User: The target is a tetratricopeptide repeat protein from Bacteroidota, possibly a single domain: MASFERIEQIKTFLEKTPEDAFLNYALAIEYIALNKDDEAKSIFVKLIEVQPDYFATYYHLAKLYEREANDSKAIATYEAGINVTKRLGEKHALSELSAALEELTF

The starting nanobody is: QVKLEESGGGLVQAGGSLRLSCAASGRISSLGAAGWFRQTPGKERELVAAILGGGSSTHYADSVKGRFTISRDNAKSTVYLQMNSLKPEDTAVYYCAANMFSEPTFYWGPGTQVTVSS

This is the structural model for those sequences.
């Protein structure tokens, strides 16, 4: 299935459940694959507001801030994700967020 | 590269149960999100169940609530769909889709047939 077909299918699902966290996350990931960073960023920002404990969002949003050279927001976003993953006991995600922050700050 | 492979499909009588597995192999990181979709010939693909992160956030289509359960085993990099009280309208090809935590890509499996006879 081509990426544009997947996006249209996800959008169709979202017509029924527009706030579904999985579908919004999937849509944002597809937008990244198409280099539609502004669209992906908008979705991830909203996801953090409604599902602050969904820690994968922090990794991808921080990467988007890095790509636009907004290192201060990237750092803050990685740190927020690190705090969430520590609280939730998510060791692998914590390790990946920490490595990305370290690479950015050193 | 990550590769997804579904298994556990087959023929079952109405009222029966099946457990689908979606195993990820290759260059694997932590699971970001995963979901099960199904498609009946001539119809649009339908989201059946989804699980995010550590499993605290799940979603089910209304038609399967109370009958289907999605779960994950991070040690095996596998996502499961337990399907109970199966009905003929559950007959479809079931596809898994998954995203690895640090990858900006969703992977889709080739699908597995589930046929529920009356």
């Amino acid at each position: 299935m081509a990426s544009f077909e997947r996006i249209e299918q996800i959008k169709t699902f979202l017509e029924k459940t527009p706030e579904d966290a999985f579908l919004n996350y999937a849509l944002a990931i597809e937008y990244i694959a198409l280099n539609k960073d502004d669209e992906a960023k908008s979705i991830f920002v909203k996801l953090i507001e409604v599902q602050p404990d969904y820690f994968a969002t922090y990794y991808h949003l921080a990467k988007l801030y890095e790509r636009e050279a907004n290192d201060s927001k990237a750092i803050a976003t990685y740190e927020a994700g690190i705090n969430v993953t520590k609280r939730l006991g998510e060791k692998h995600a914590l390790s990946e967020l920490s490595a990305a922050l370290e690479e950015l700050t050193f | 590269q990550v590769k997804l492979e579904e298994s556990g499909g087959g023929l079952v009588q109405a009222g029966g149960s099946l457990r689908l597995s979606c195993a990820a192999s290759g260059r694997i990181s932590s699971l970001g999100a995963a979901g099960w979709f199904r498609q009946t010939p001539g119809k649009e693909r339908e989201l059946v169940a989804a699980i995010l992160g550590g499993g605290s956030s799940t979603h089910y289509a209304d038609s399967v609530k109370g009958r289907f359960t999605i779960s994950r085993d991070n040690a095996k990099s596998t996502v499961y769909l337990q399907m109970n009280s199966l009905k003929p309208e559950d007959t479809a090809v079931y596809y898994c889709a998954a995203n690895m935590f640090s990858e900006p890509t969703f992977y889709w499996g080739p699908g597995t047939q589930v046929t529920v006879s009356s």

Where does it sit?

Model: On a mostly helical surface. Numbering each chain sequentially, the binder's framework and CDRs cover target Phe13, Phe22, Tyr25 and Tyr54, while CDR3 reaches target Phe55, Tyr59 and Glu96. All structures here are models, so every binding effect is a prediction rather than a measurement.

User: Binder Glu103 in CDR3 grazes target Ile29 and His60. What happens to binding with Glu103Asp?

Model: Predicted binding stays put. The shorter acid grazes the same residues, suggesting its length matters little. The starting design remains the baseline.

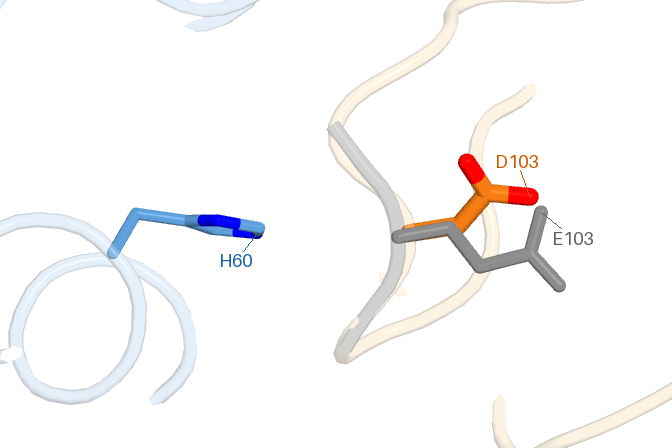
Glu103Asp beside target His60, with the old side chain gray, the new one orange and target residues blue. Only one of the repeated predictions is pictured each time, with dashes for its possible hydrogen bonds; the text follows the consensus of the predictions, so the two can differ.

User: Binder Leu52 in CDR2 packs against target Ala21, Phe22 and Tyr54. Should Leu52Tyr bind worse than the baseline?

Model: No, it is predicted to bind about equally. Tyrosine shifts onto target Tyr54, Phe55 and Ala56, hydrogen-bonding to the backbone of the last two, but binder Gly32 loses its backbone bond to Tyr54. The changes may cancel, and leucine stays.

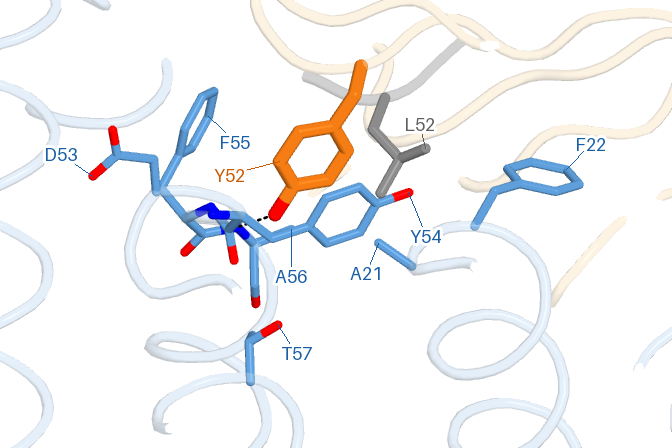
Leu52Tyr among target Ala21, Phe22, Tyr54, Phe55 and Ala56.

User: In CDR3, Phe101 sits among target Phe55, Ala56, Tyr59, Ala93, Glu96 and Leu97. Binder Ser102 touches Tyr59 and bonds to Glu96, and Thr105 brushes Ile29. What do Phe101Leu, Ser102Thr and Thr105Arg bring?

Model: Improvement, as predicted, making this the baseline. Leu101 keeps that pocket except Leu97, Thr102 packs against Tyr59 and Glu96, and Arg105 still only brushes Ile29. Binder Ser30 gains hydrogen bonds to Glu96, which may help, but no single mutation can be credited.

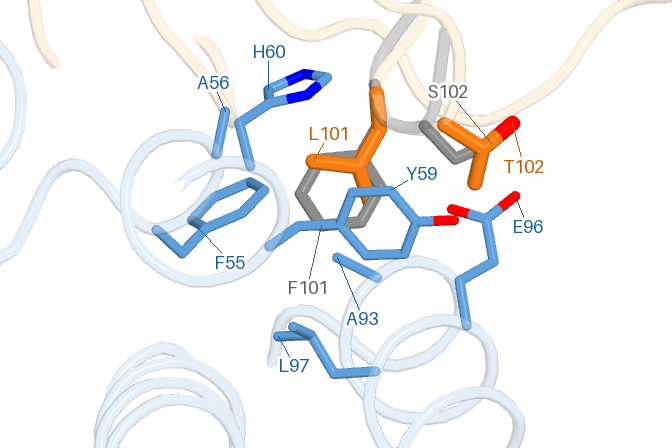
Phe101Leu and Ser102Thr near target Phe55, Tyr59 and Glu96.

User: Binder Gly35 in CDR1 lies near target Phe22, and Gly53 in CDR2 near target Tyr54 and Phe55. Do Gly35Arg and Gly53Leu help or hurt?

Model: They hurt predicted binding badly and are dropped. Arg35 packs on Phe22 and forms a salt bridge with target Glu30, but approaches the positive target Arg6. Leu53 adds little, while binder Leu47 loses Phe22 and Leu23. Crowding and repulsion may outweigh the bridge.

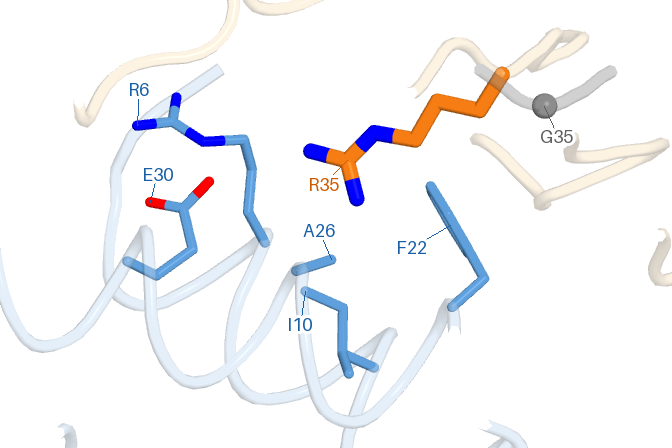
Gly35Arg near target Arg6, Phe22 and Glu30.

User: Binder Leu52 now touches target Phe22 and Tyr54, and Leu101 occupies the Tyr59 pocket. What follows from Leu52Ser with Leu101Phe?

Model: Modelled binding holds level, so the baseline stands. Ser52 keeps only Tyr54, Phe101 matches leucine's contacts, and binder Ser30 and Gly32 lose hydrogen bonds. The contacts don't explain why these losses cost so little.

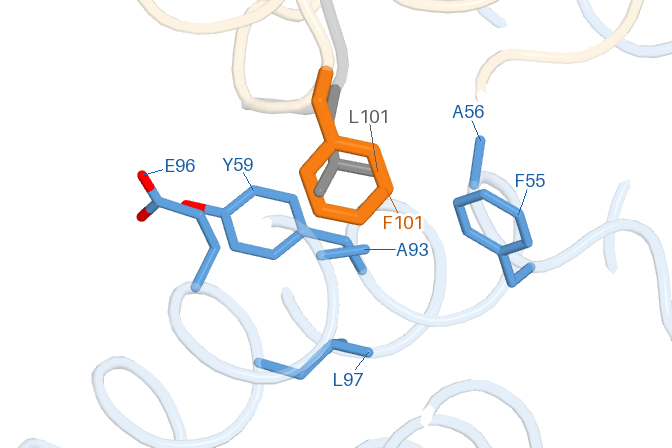
Leu101Phe among target Phe55, Tyr59 and Glu96.

User: With that same leucine against target Phe22 and Tyr54, should Leu52Trp bind worse?

Model: Yes, it is expected to, and leucine stays. Tryptophan packs only on Tyr54. Binder Gly54 gains a backbone bond to target Glu90, but Ser30 and Gly32 lose their bonds. The double ring may be too bulky here.

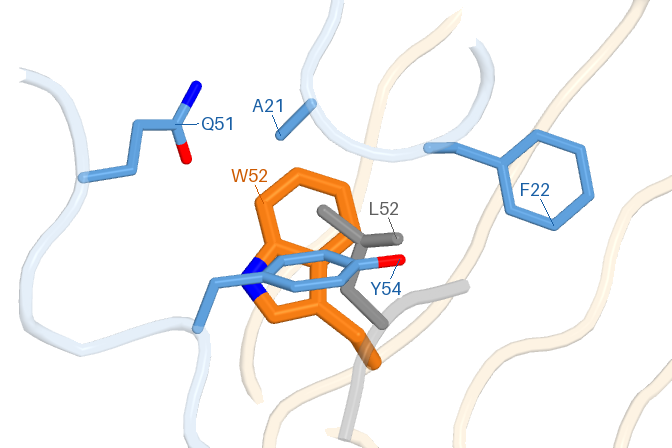
Leu52Trp near target Phe22 and Tyr54.

User: Binder Ser57 in CDR2 has no steady contact. What is the verdict on Ser57Ile with Leu52Phe, again beside target Phe22 and Tyr54?

Model: Improvement, by prediction, and both are kept. Phe52 packs on target Ala21, Phe22, Tyr25 and Tyr54, and binder Arg72 forms a salt bridge with target Glu90. Ile57 makes no steady contact either. Aromatic packing could contribute, though the mutations aren't separated.

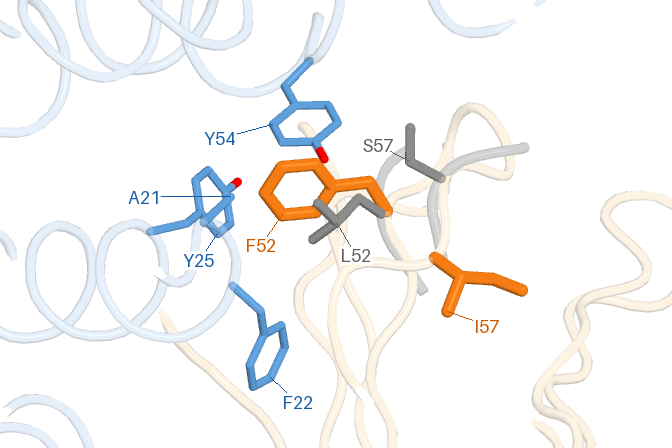
The Leu52Phe and Ser57Ile mutant near target Phe22, Tyr25 and Tyr54.

User: Binder Leu31 in CDR1 has no lasting contact, Gly35 skims target Phe22, and Asn99 in CDR3 packs and hydrogen-bonds with target Tyr25. Do Leu31Met, Gly35Lys and Asn99Tyr help or hurt?

Model: They hurt severely in the prediction and are discarded. The model cannot place this mutant reliably, so its contacts are unknown. Enlarging positions 35 and 99 may overcrowd the interface.

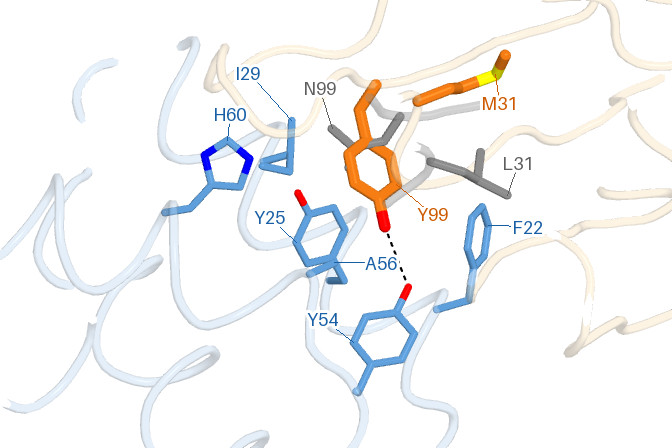
Asn99Tyr and Leu31Met with target Phe22, Tyr25 and Tyr54.

User: Binder Ser30 in CDR1 hydrogen-bonds to target Glu96 and the Ala93 backbone, and Leu101 packs against both. What happens with Ser30Ala and Leu101Phe?

Model: Predicted binding decreases, so neither is kept. Phe101 adds target Leu97, but Ala30 only touches target His92, and binder Arg72 loses its salt bridge. Losing these polar links plausibly outweighs the extra packing.

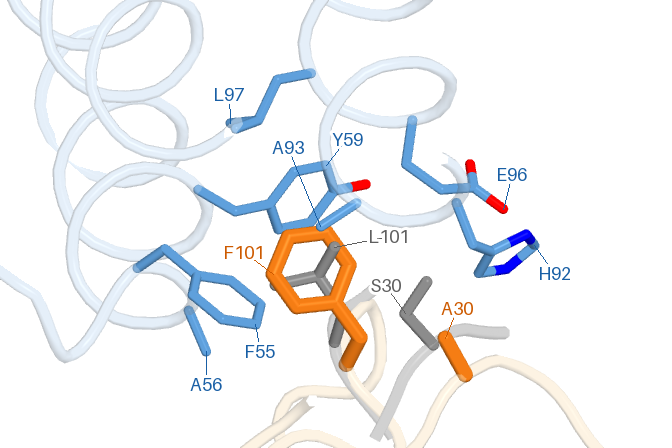
Leu101Phe and Ser30Ala near target His92, Ala93 and Glu96.

User: Binder Phe52 lies against target Ala21, Phe22, Tyr25 and Tyr54. Should Phe52Ser bind worse?

Model: No, it is predicted to bind better and becomes the baseline. Serine keeps only Tyr54, but binder Ala33 gains Tyr54, and Ile57 now reaches target Gln51 and Asp53. Removing the ring may let these neighbors settle closer, so its own contacts were apparently dispensable.

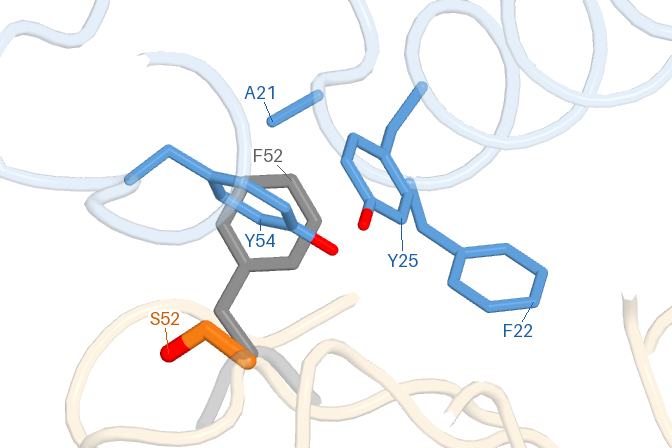
Phe52Ser beside target Phe22, Tyr25 and Tyr54.

User: Binder Gly32 in CDR1 skims target Tyr25, Tyr54 and Ala56, while Leu101 and Thr102 pack on target Tyr59 and Glu96. A verdict on Gly32Ala, Leu101Phe and Thr102Ser?

Model: Decline, as modelled, leaving the baseline unchanged. Ala32 adds nothing, and Ser102 lets go of Glu96. Phe101 gains target Phe55 and Leu97 but loses the backbone bond to target His60. Binder Ala33 also leaves Tyr54, so small losses may add up.

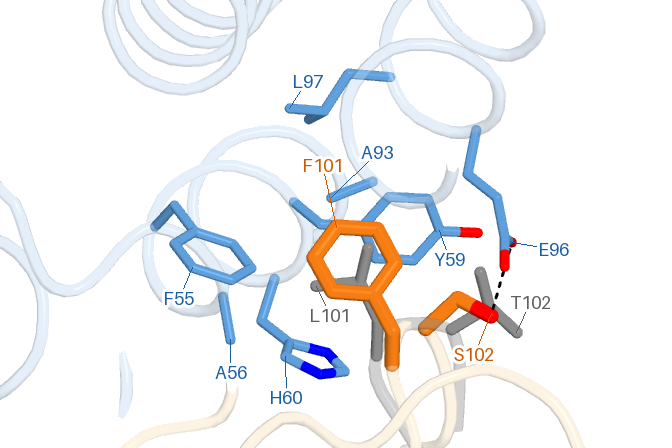
Leu101Phe and Thr102Ser near target Tyr59, His60 and Glu96.

User: Binder Ile57 rests on target Gln51, Asp53 and Tyr54, Asn99 bonds to Tyr25, and Thr102 touches Tyr59 and Glu96. Do Ile57Met, Asn99Asp and Thr102Ser help or hurt?

Model: They greatly hurt predicted binding, leave no dependable placement and are set aside. Burying an acid at 99 could be costly, though the other mutations may contribute.

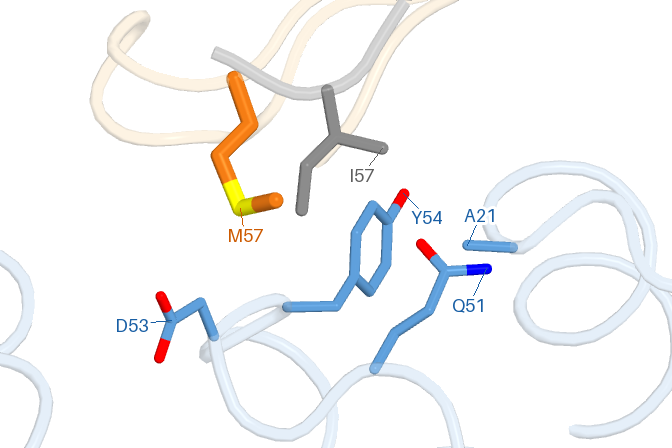
Ile57Met near target Gln51, Asp53 and Tyr54.

User: Binder Ser30 bonds to target Ala93 and Glu96, Gly32 grazes Tyr54, and Leu101 packs on Ala56, Tyr59, Ala93 and Glu96. What happens with Ser30Pro, Gly32Ala and Leu101His?

Model: Computed binding drops sharply, and the baseline stays. Pro30 touches only target His92, and Ala32 makes no steady contact. His101 hydrogen-bonds to Glu96 but leaves Ala56 and Tyr59. A polar ring probably suits this largely hydrophobic pocket poorly, and proline cannot donate serine's hydrogen bonds.

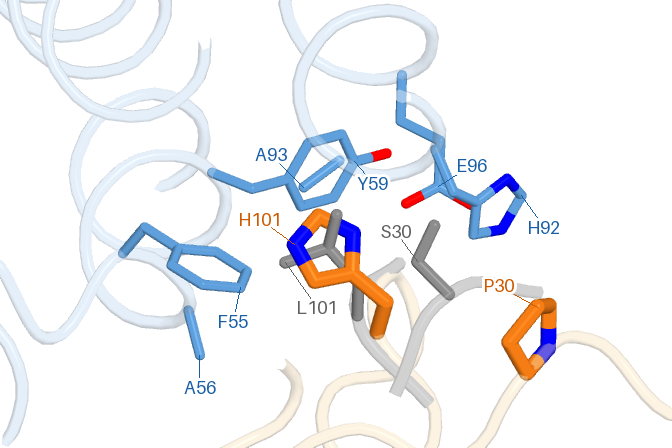
Leu101His and Ser30Pro near target Tyr59, His92 and Glu96.

User: Binder Ile57 covers target Gln51, Asp53 and Tyr54, with Leu101 and Thr102 against Tyr59 and Glu96. Should Ile57Arg, Leu101Phe and Thr102Ser bind worse?

Model: Yes, far worse by prediction, so none is retained. Phe101 fills the pocket and Ser102 bonds to Glu96, but Arg57 scarcely reaches Gln51 or Asp53, and binder Ser30 loses its Glu96 bonds. Lost isoleucine packing is a plausible cause, with no salt bridge to compensate.

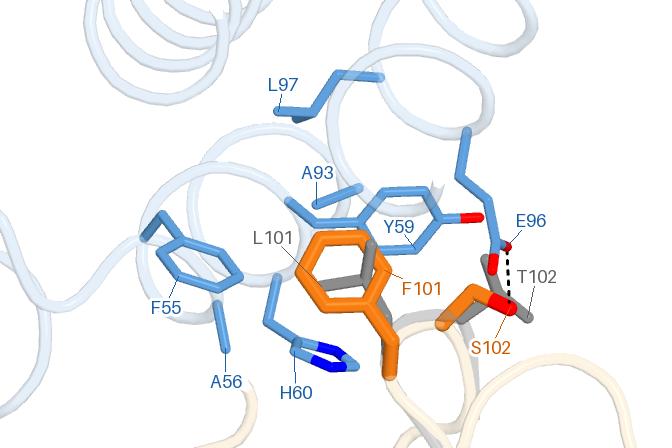
Leu101Phe and Thr102Ser among target Phe55, Tyr59 and Glu96.

User: Binder Gly54 in CDR2 brushes target Phe55 and Glu90, while Ser30 and Thr102 both contact Glu96. A verdict on Ser30Ala, Gly54Arg and Thr102Ser?

Model: Decline, and a steep predicted one, so the baseline holds. With no trustworthy pose, contacts cannot explain it. Arginine may be too large at 54, and alanine removes a hydrogen-bonding hydroxyl.

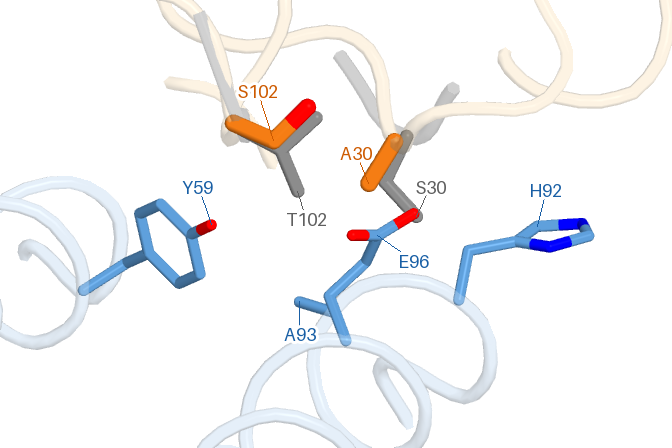
Ser30Ala and Thr102Ser with target Tyr59, Ala93 and Glu96.

User: Binder Ser52 touches target Tyr54, Gly54 brushes Phe55 and Glu90, and Leu101 sits in the Tyr59 pocket. Do Ser52Leu, Gly54Ser and Leu101Phe help or hurt?

Model: They help predicted binding, and all are kept. Leu52 packs on target Tyr54, Phe55 and Ala56, and Phe101 also reaches Phe55. Binder Ser54 and Ser56 each grip target Glu90 through backbone and side-chain hydrogen bonds. This network may offset Ser30's lost Glu96 bonds, though credit cannot be divided.

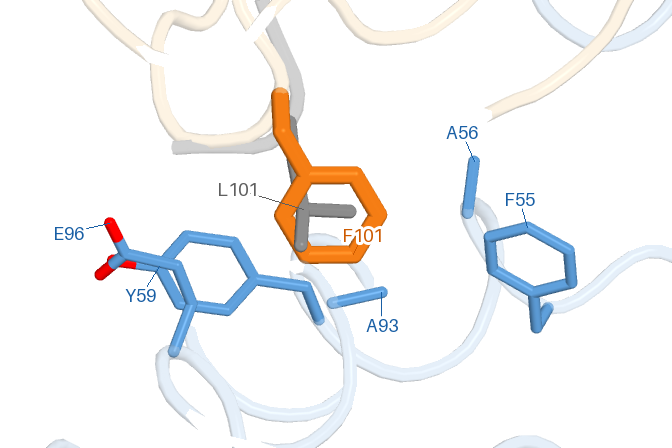
Leu101Phe among target Phe55, Ala56, Tyr59 and Glu96.

User: Which design is best overall?

Model: That last mutant, predicted to bind far better than the start, with a confidently modelled interface. Its net mutations are Gly54Ser, Ser57Ile, Ser102Thr and Thr105Arg: QVKLEESGGGLVQAGGSLRLSCAASGRISSLGAAGWFRQTPGKERELVAAILGSGSITHYADSVKGRFTISRDNAKSTVYLQMNSLKPEDTAVYYCAANMFTEPRFYWGPGTQVTVSS

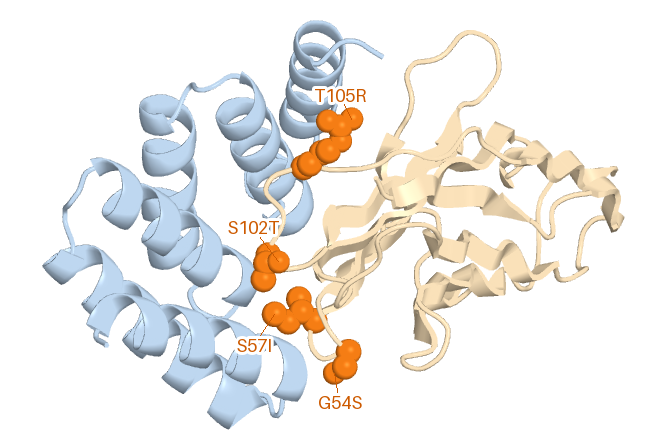
The final complex, with the target pale blue, the binder pale orange and side chains differing from the start as orange spheres.

User: What does this target want from a binder?

Model: The predictions favor hydrophobic cover over target Phe13, Phe22, Leu23 and Tyr25, supplied by binder Ala33, Phe37, Leu47, Ala50 and Phe106. They favor phenylalanine or leucine at binder 101, in the pocket lined by target Ala56, Tyr59 and Ala93, with Thr102 alongside. Binder Ile57 suits the surface around target Tyr54, while position 52 accepts several sizes depending on its neighbors.

The favored polar links join binder Asn99 to target Tyr25, binder His59 to target Asp20, and small hydroxyls at binder 54 and 56 to target Glu90.

The predictions disfavor tryptophan at binder 52. More tentatively, since these mutations came in combinations, they argue against long positive side chains at 35, 54 or 57, histidine at 101, and replacing Ser30, Gly32 or Asn99.